The binder covered one face of a β-sheet in a PepSY domain-containing protein from Sulfurihydrogenibium sp., along with a neighbouring loop and the end of the chain. This surface mixed charged side chains, exposed backbone and a hydrophobic patch. All structures and binding outcomes described here were computed, and none was measured.

Target sequence: MIAQIFNNMQFKLKNLARSKFYERKIFRMAEEITKRLIANQVNYDFMFSDNAVYIEELDKSGRVVEVVKLDLNTGEYVVMDLEKYLKGGY

Starting design, an 85-residue minibinder: MSIYAELYSLFREYSEIFEEKGEDPFRDAKLLRAFYDEFVSSLDRGASREELDELYRKFRRRVPEELREDFDEYYRRALRILYDR

The predicted pose of the binder on its target:
Amino acid sequence: MIAQIFNNMQFKLKNLARSKFYERKIFRMAEEITKRLIANQVNYDFMFSDNAVYIEELDKSGRVVEVVKLDLNTGEYVVMDLEKYLKGGY
Amino acid sequence: MSIYAELYSLFREYSEIFEEKGEDPFRDAKLLRAFYDEFVSSLDRGASREELDELYRKFRRRVPEELREDFDEYYRRALRILYDR
């Protein structure tokens, strides 16, 4: 579900990641992501690491059903292997 | 507010604590996320109190010492949401 949303905004996220306003680029990226997730009625949460944000798609019980890792420096994303995400890897 | 909404709100509260106090904030918060997901999955399967306690003990061994008291309090509060309603 959220993988397609990220694919559709990939160009914009890459442009924002290259912004010279570094401190504000994370805010603008989060704002764009949130706007699109809300517009698509997606339940979600964020989990942060040093150079990435993980966007967790949630079911009605709050369990994670899909995770996208967004690189904050490049604006590129990957769909995480869910079992690996929950059980071990970054 | 549903039981799951209350449980998720509690999870968020302790996830922030794990992020603030944890030696490895991302790893430690992910550990609590994994516990939450298994906990609510167990509830959906009709897990007994004993089965939930077994899950808690399994995860407690993985929780870093500095977070263990917080994890114990998290679990006690989760049980109150389930059983003291």
């Amino acid at each position: 579900m959220i993988a397609q949303i990220f694919n559709n905004m990939q160009f914009k996220l890459k442009n924002l990641a290259r912004s010279k306003f570094y401190e504000r680029k994370i805010f603008r990226m989060a704002e764009e992501i949130t706007k699109r997730l809300i517009a698509n009625q997606v339940n979600y949460d964020f989990m942060f690491s040093d150079n990435a944000v993980y966007i967790e798609e949630l079911d009605k019980s709050g369990r994670v059903v899909e995770v996208v890792k967004l690189d904050l420096n490049t604006g590129e994303y990957v769909v995480m292997d869910l079992e690996k995400y929950l059980k071990g890897g970054y | 507010m549903s039981i799951y909404a209350e449980l998720y709100s509690l999870f968020r509260e302790y996830s922030e604590i794990f992020e603030e106090k944890g030696e490895d904030p991302f790893r430690d918060a992910k550990l609590l996320r994994a516990f939450y997901d298994e906990f609510v999955s167990s509830l959906d399967r009709g897990a007994s109190r004993e089965e939930l306690d077994e899950l808690y003990r399994k995860f407690r061994r993985r929780v870093p010492e500095e977070l263990r008291e917080d994890f114990d309090e998290y679990y006690r509060r989760a049980l109150r949401i389930l059983y003291d309603r």

At the start, the binder's first helix lay against target D45, L58 and the S61–G62 loop. Its second helix ran from target M47, Y54 and Y85 across E56 to R63. Each mutation was made in the binder, and each design was built on and compared with the current lead, the best design so far.

For the S15→K variant, the predicted strength of binding grew. S15, in the first helix, had made no steady contact. The lysine formed a salt bridge with target D45, hydrogen-bonded to the backbone of F46 and lay against M47. Its length probably let it reach polar partners beyond the range of serine. This design became the current lead.

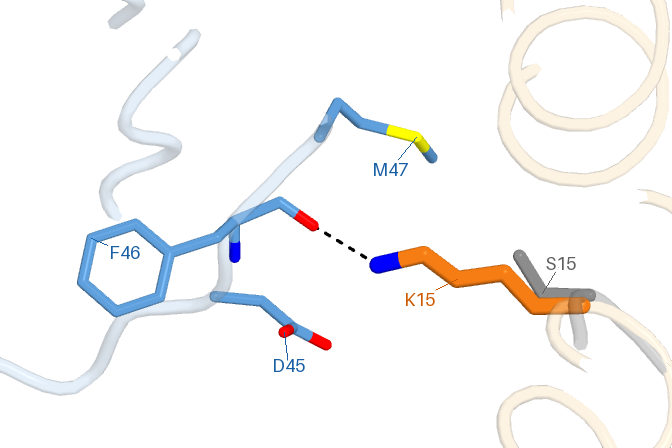
S15→K beside target D45, F46 and M47, with the old side chain gray, the new one orange and target residues blue. Here and below, any dashes link polar atoms that lie close in one sampled model; the text follows the consensus of the predictions, so the two can differ.

With F26→I, K30→E and D37→Y in the second helix, predicted recognition of the target was far poorer than in the current lead. F26 had rested on target M47, S49, Y54 and Y90, K30 had hydrogen-bonded to the backbone of Y85 and G89, and D37 to that of V64. The variant had no reliable pose, so the loss could not be traced to any one mutation.

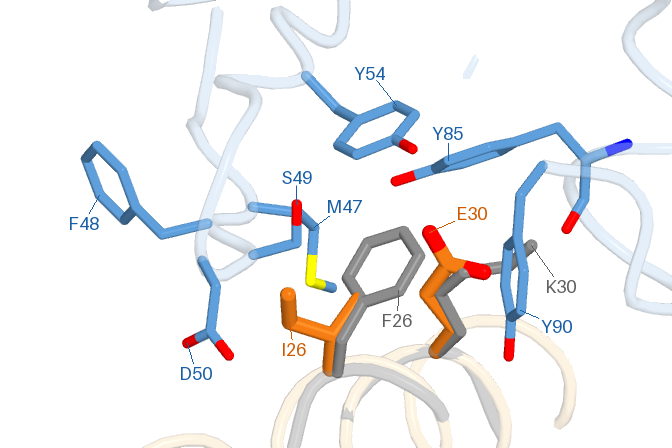
F26→I and K30→E near target M47, Y54, Y85 and Y90, with the variant laid onto the earlier design's pose.

The next design combined R12→K, K30→L and Y36→N, and predicted binding improved. Binder K12 kept the salt bridge to target D45 and also packed against it. L30 gave up lysine's backbone hydrogen bonds but lay against target M47 and Y85, plausibly a good setting for a hydrophobic side chain. N36 hydrogen-bonded to the backbone of target G62, where tyrosine had bonded to that of S61. Binder E19 also gained a salt bridge to the target's own K12. No mutation could be credited alone, and all three were carried forward in the current lead.

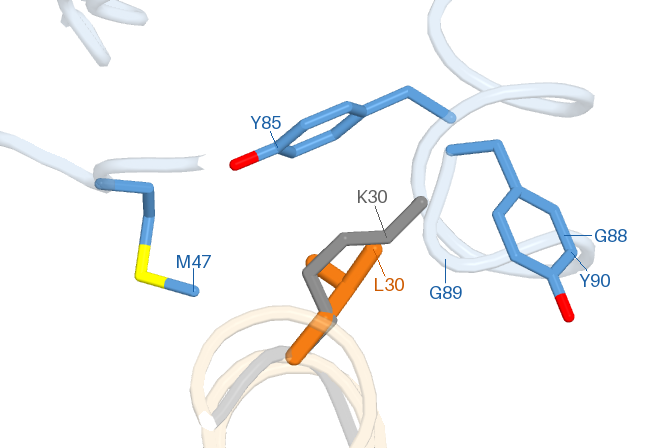
K30→L near target M47, Y85 and Y90, with the old binder laid onto the new pose.

Carrying Y8→L, K15→A and E19→P, the binder was predicted to bind much less readily, and no dependable pose emerged. Y8 had hydrogen-bonded to target D45 and touched L58 and G62, while K15 and E19 had formed salt bridges. The replacements could supply none of these polar interactions, and proline may also have disturbed the first helix.

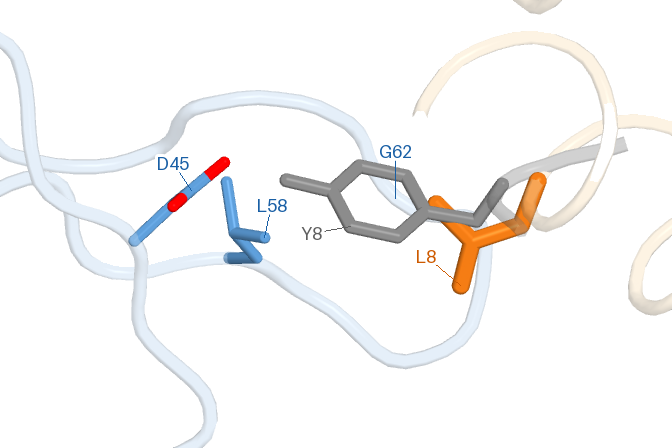
Y8→L near target D45, L58 and G62.

The expected effect of R33→Q on affinity was strongly detrimental. From the middle of the second helix, R33 had formed a salt bridge with target E56, hydrogen-bonded to the backbone of G62 and rested against V64 and L86. The shorter, neutral glutamine only grazed M47 and F48, and the binder adopted a different pose.

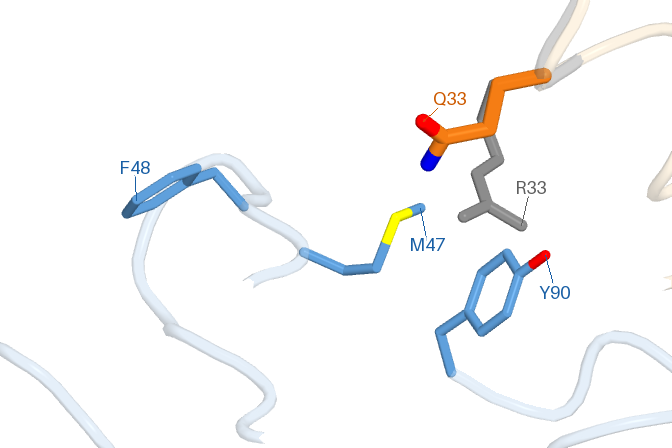
R33→Q with target M47, F48 and Y90, the old binder laid onto the new pose.

For the V40→A variant, the predicted strength of binding held about steady. Valine had touched target S61 and R63. Alanine kept the R63 contact, and binder D44 gained a hydrogen bond to S61, suggesting that bulk at position 40 mattered little. The lead retained valine.

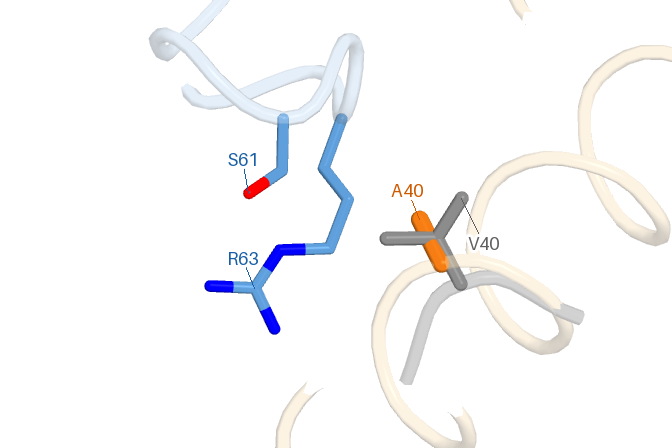
V40→A beside target S61 and R63.

In the R33→T variant, modelled recognition was far poorer than in the current lead. Threonine lost arginine's contacts and merely brushed target M47. The pose shifted, and binder Y4, Y8 and K15 lost contacts too. Together with the glutamine result, this suggested that arginine's reach and charge held both helices in register on the target.

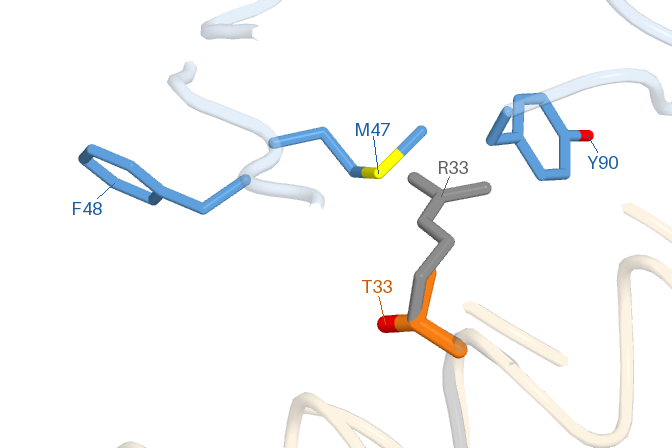
R33→T with target M47, F48 and Y90, the old binder laid onto the new pose.

Another design brought together K12→R, F26→Q and L30→F, and predicted binding declined. R12 still paired with target D45. Q26 kept S49 and Y90 but lost the ring's contacts with M47, F48 and Y54. F30 added Y54 and Y90 to leucine's partners, while binder A29 came away from M47. Weaker hydrophobic cover at position 26 was one possible cause.

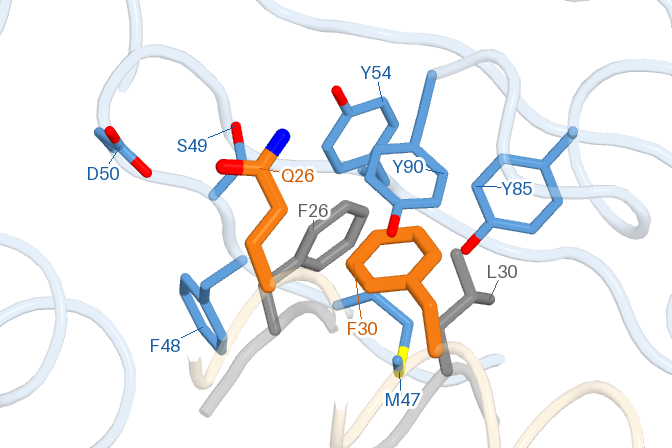
F26→Q and L30→F among target M47, F48, S49, Y54, Y85 and Y90.

With R57→E, the binder was predicted to bind about as before. Neither side chain at this third-helix position made steady contact with the target, which probably explained why reversing the charge mattered so little. It was not carried forward.

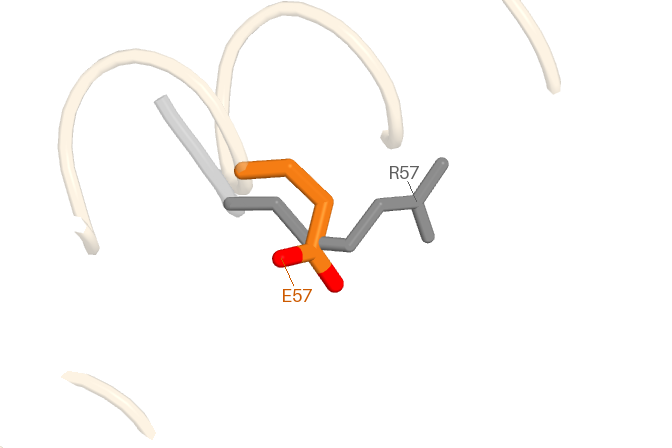
R57→E, with no target residue close enough to be drawn.

The expected effect of K12→P on affinity was severely detrimental. Binder K12 had paired with target D45, and the variant had no credible pose. Proline removed that charge and, lacking a backbone NH, probably disrupted the first helix as well.

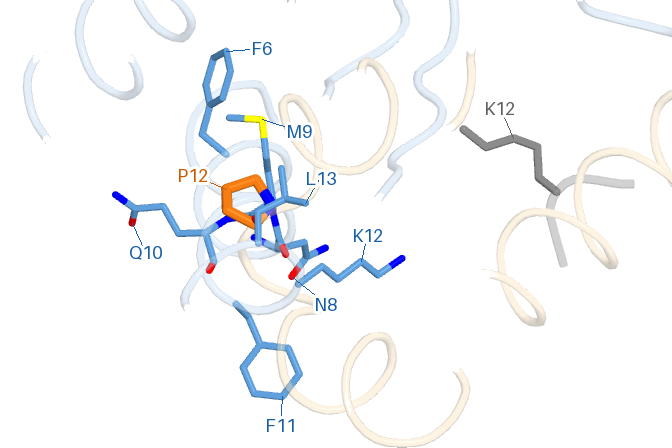
Binder K12→P with target F6 and N8 to L13, the variant laid onto the earlier design's pose.

For the A29→M variant, the predicted strength of binding stayed about the same. Both side chains touched target M47. Binder R33 gained contacts with D45 and M47, but binder K12 lost its salt bridge and F26 lost M47 and F48. The larger residue seemed only to redistribute contacts, and alanine stayed.

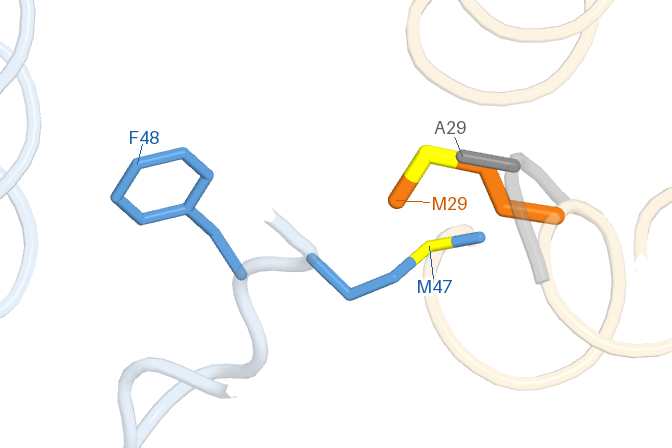
A29→M beside target M47 and F48.

In the S41→W variant, predicted recognition roughly equalled that of the current lead. Tryptophan lay against target R63 in place of serine's hydrogen bond. Binder D44 lost its salt bridge to R63, while D37 gained a backbone hydrogen bond to it. These changes may have cancelled out, and serine was kept.

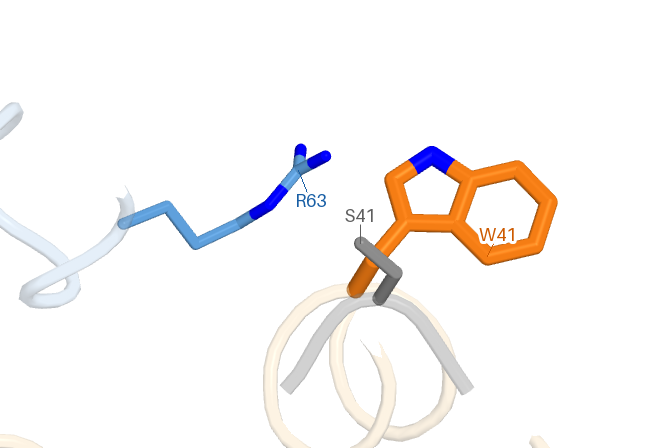
S41→W beside target R63.

The mutation D44→L brought a decline in predicted binding. Aspartate, late in the second helix, had formed a salt bridge with target R63, whereas leucine hardly reached S61 or R63. The lost charge pair was a likely cause, although the S41→W design had tolerated its loss while gaining other contacts there.

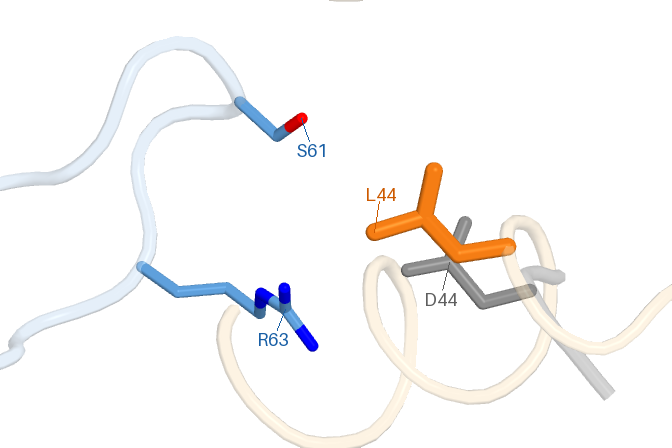
D44→L near target S61 and R63.

Bearing R27→Y, the binder was predicted to bind less readily. R27 had no steady contact in the lead, and tyrosine added one with target G88. Elsewhere, binder E19 lost its salt bridge, F26 its contact with F48 and N36 its hydrogen bond. The new contact apparently did not make up for these.

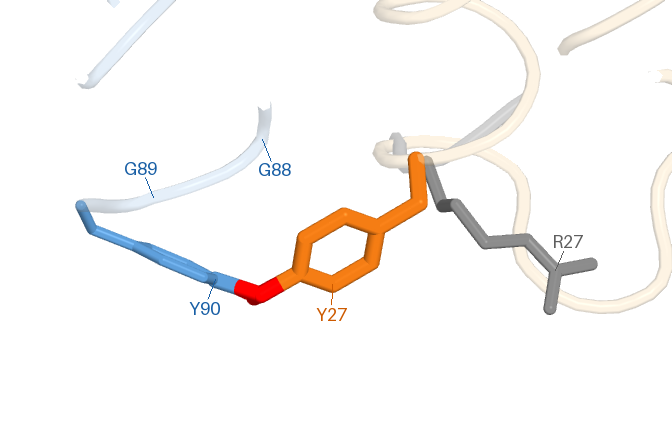
R27→Y near target G88, G89 and Y90.

The expected effect of Y8→F, K12→Q and K15→R together was strongly detrimental to affinity. F8 still touched target L58 and G62 but lacked the hydroxyl that had bonded to D45. Q12 lost the salt bridge and scarcely met D45. R15 kept lysine's polar interactions but lost M47. Thinning the network around D45 was a plausible cause, despite a new bridge to it from binder R33.

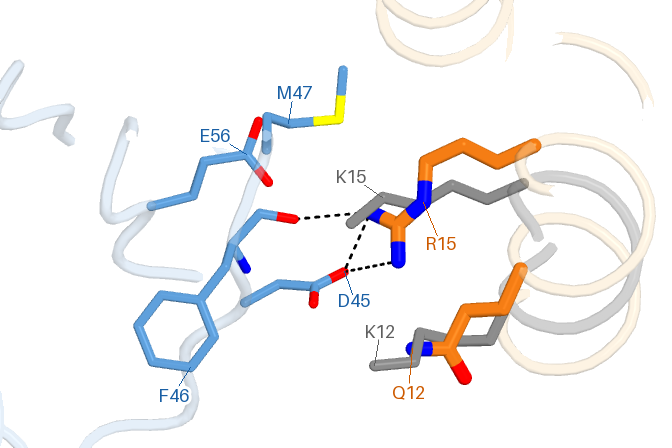
K15→R and K12→Q near target D45, F46, M47 and E56.

For the variant with Y4→Q, Y8→E and K12→R, the predicted strength of binding shrank. Y4 had rested on target S61, and Y8 had spanned D45, L58 and G62. Their replacements only skimmed the loop around K60 and S61, while R12 kept the D45 salt bridge. Losing the two rings probably loosened this end of the first helix.

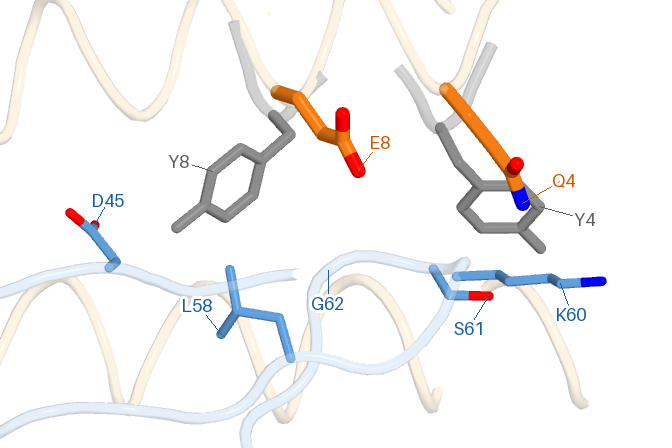
Y8→E and Y4→Q near target D45, L58, K60, S61 and G62.

With L30→K, D44→Y and R62→Q, modelled recognition was far poorer than in the current lead. K30 regained backbone hydrogen bonds to target Y85 and G89 but left M47. Y44 hydrogen-bonded to S61 and touched R63 without a salt bridge. Binder position 62, in the third helix, made no steady contact either way. The two interface mutations were the likelier causes, though their shares were unknown.

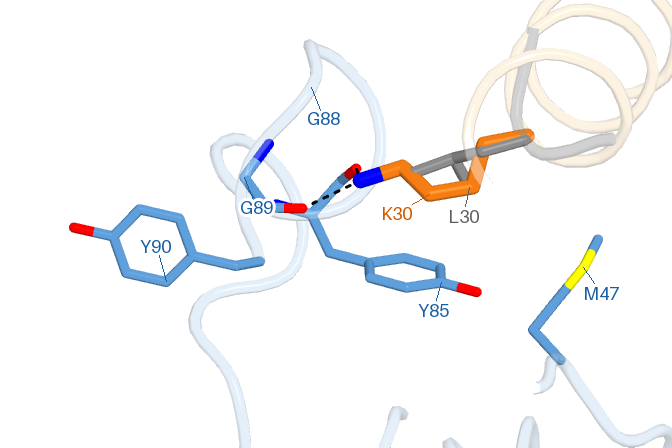
L30→K near target M47, Y85, G88, G89 and Y90.

L30→F was then made alone, and predicted binding declined sharply. Phenylalanine kept target M47 and Y85 and added L86, G88 and Y90, but binder A29 lost M47 and R33 lost L86. The ring may have crowded its neighbours, so a wider footprint did not mean a better fit. The contacts did not explain why the earlier design containing F30 had suffered less.

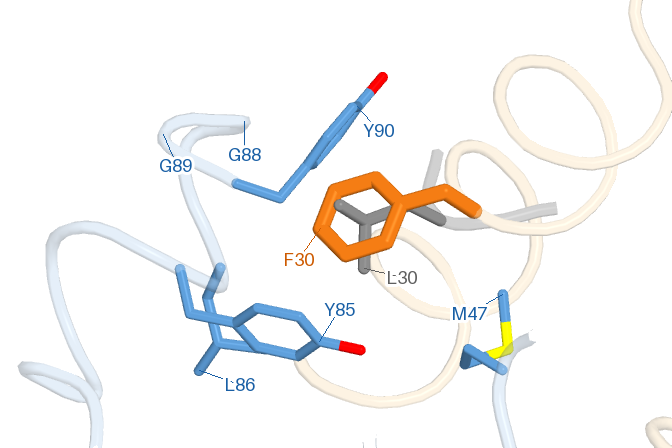
L30→F among target M47, Y85, L86, G88 and Y90.

Carrying S2→D, A29→M and D37→N, the binder was predicted to bind less readily. Position 2, in a loop, stayed clear of the target, and M29 still touched M47. N37 kept the hydrogen bond to the backbone of target V64, but lost L86 and removed a negative charge beside R63. Since A29→M alone had changed little, D37→N was a plausible but unisolated cause.

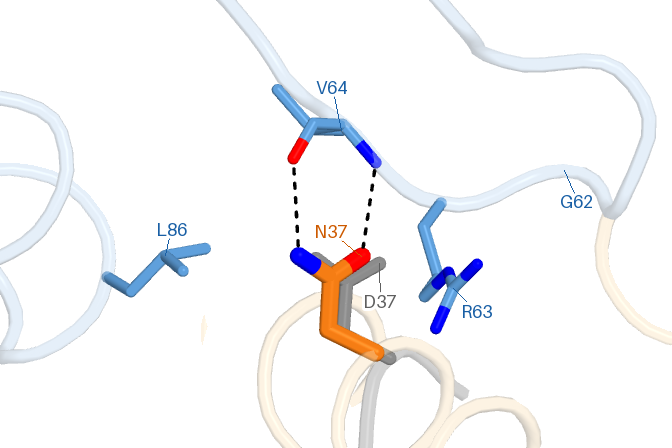
D37→N near target G62, R63, V64 and L86.

The best design overall carried S15→K, R12→K, K30→L and Y36→N. It was predicted to bind far better than the start, with a confidently modelled interface.

Final design: MSIYAELYSLFKEYKEIFEEKGEDPFRDALLLRAFNDEFVSSLDRGASREELDELYRKFRRRVPEELREDFDEYYRRALRILYDR

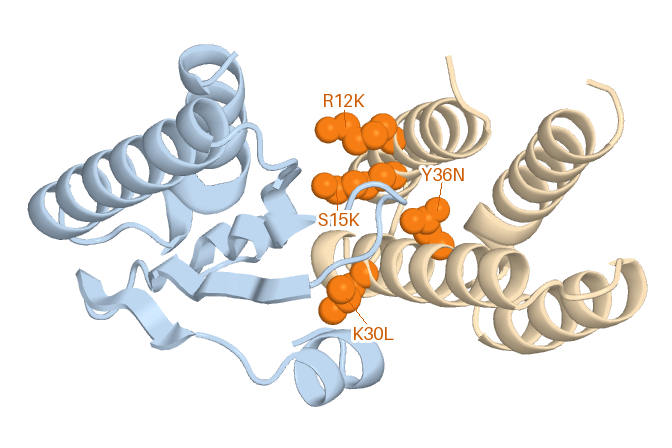
The final complex, with the target pale blue, the binder pale orange and side chains that differ from the start as orange spheres.

For this target, the predictions favored arginine at binder position 33, reaching target E56 and the backbone of G62. Around target D45 they favored hydrogen-bond donors and positive charge: lysine at 15 most clearly, with tyrosine at 8 and lysine at 12 supported mainly by combined mutations. The patch around target M47, Y54 and Y85 was best served by phenylalanine at 26 and leucine at 30, and target R63 by aspartate at 44 and probably at 37. Binder positions 29, 40, 41 and 57 tolerated the substitutions tried. The predictions argued against short neutral residues at 33, proline in the first helix, leucine at 44, and aromatic rings at 27 or 30 that added contacts at their neighbours' expense.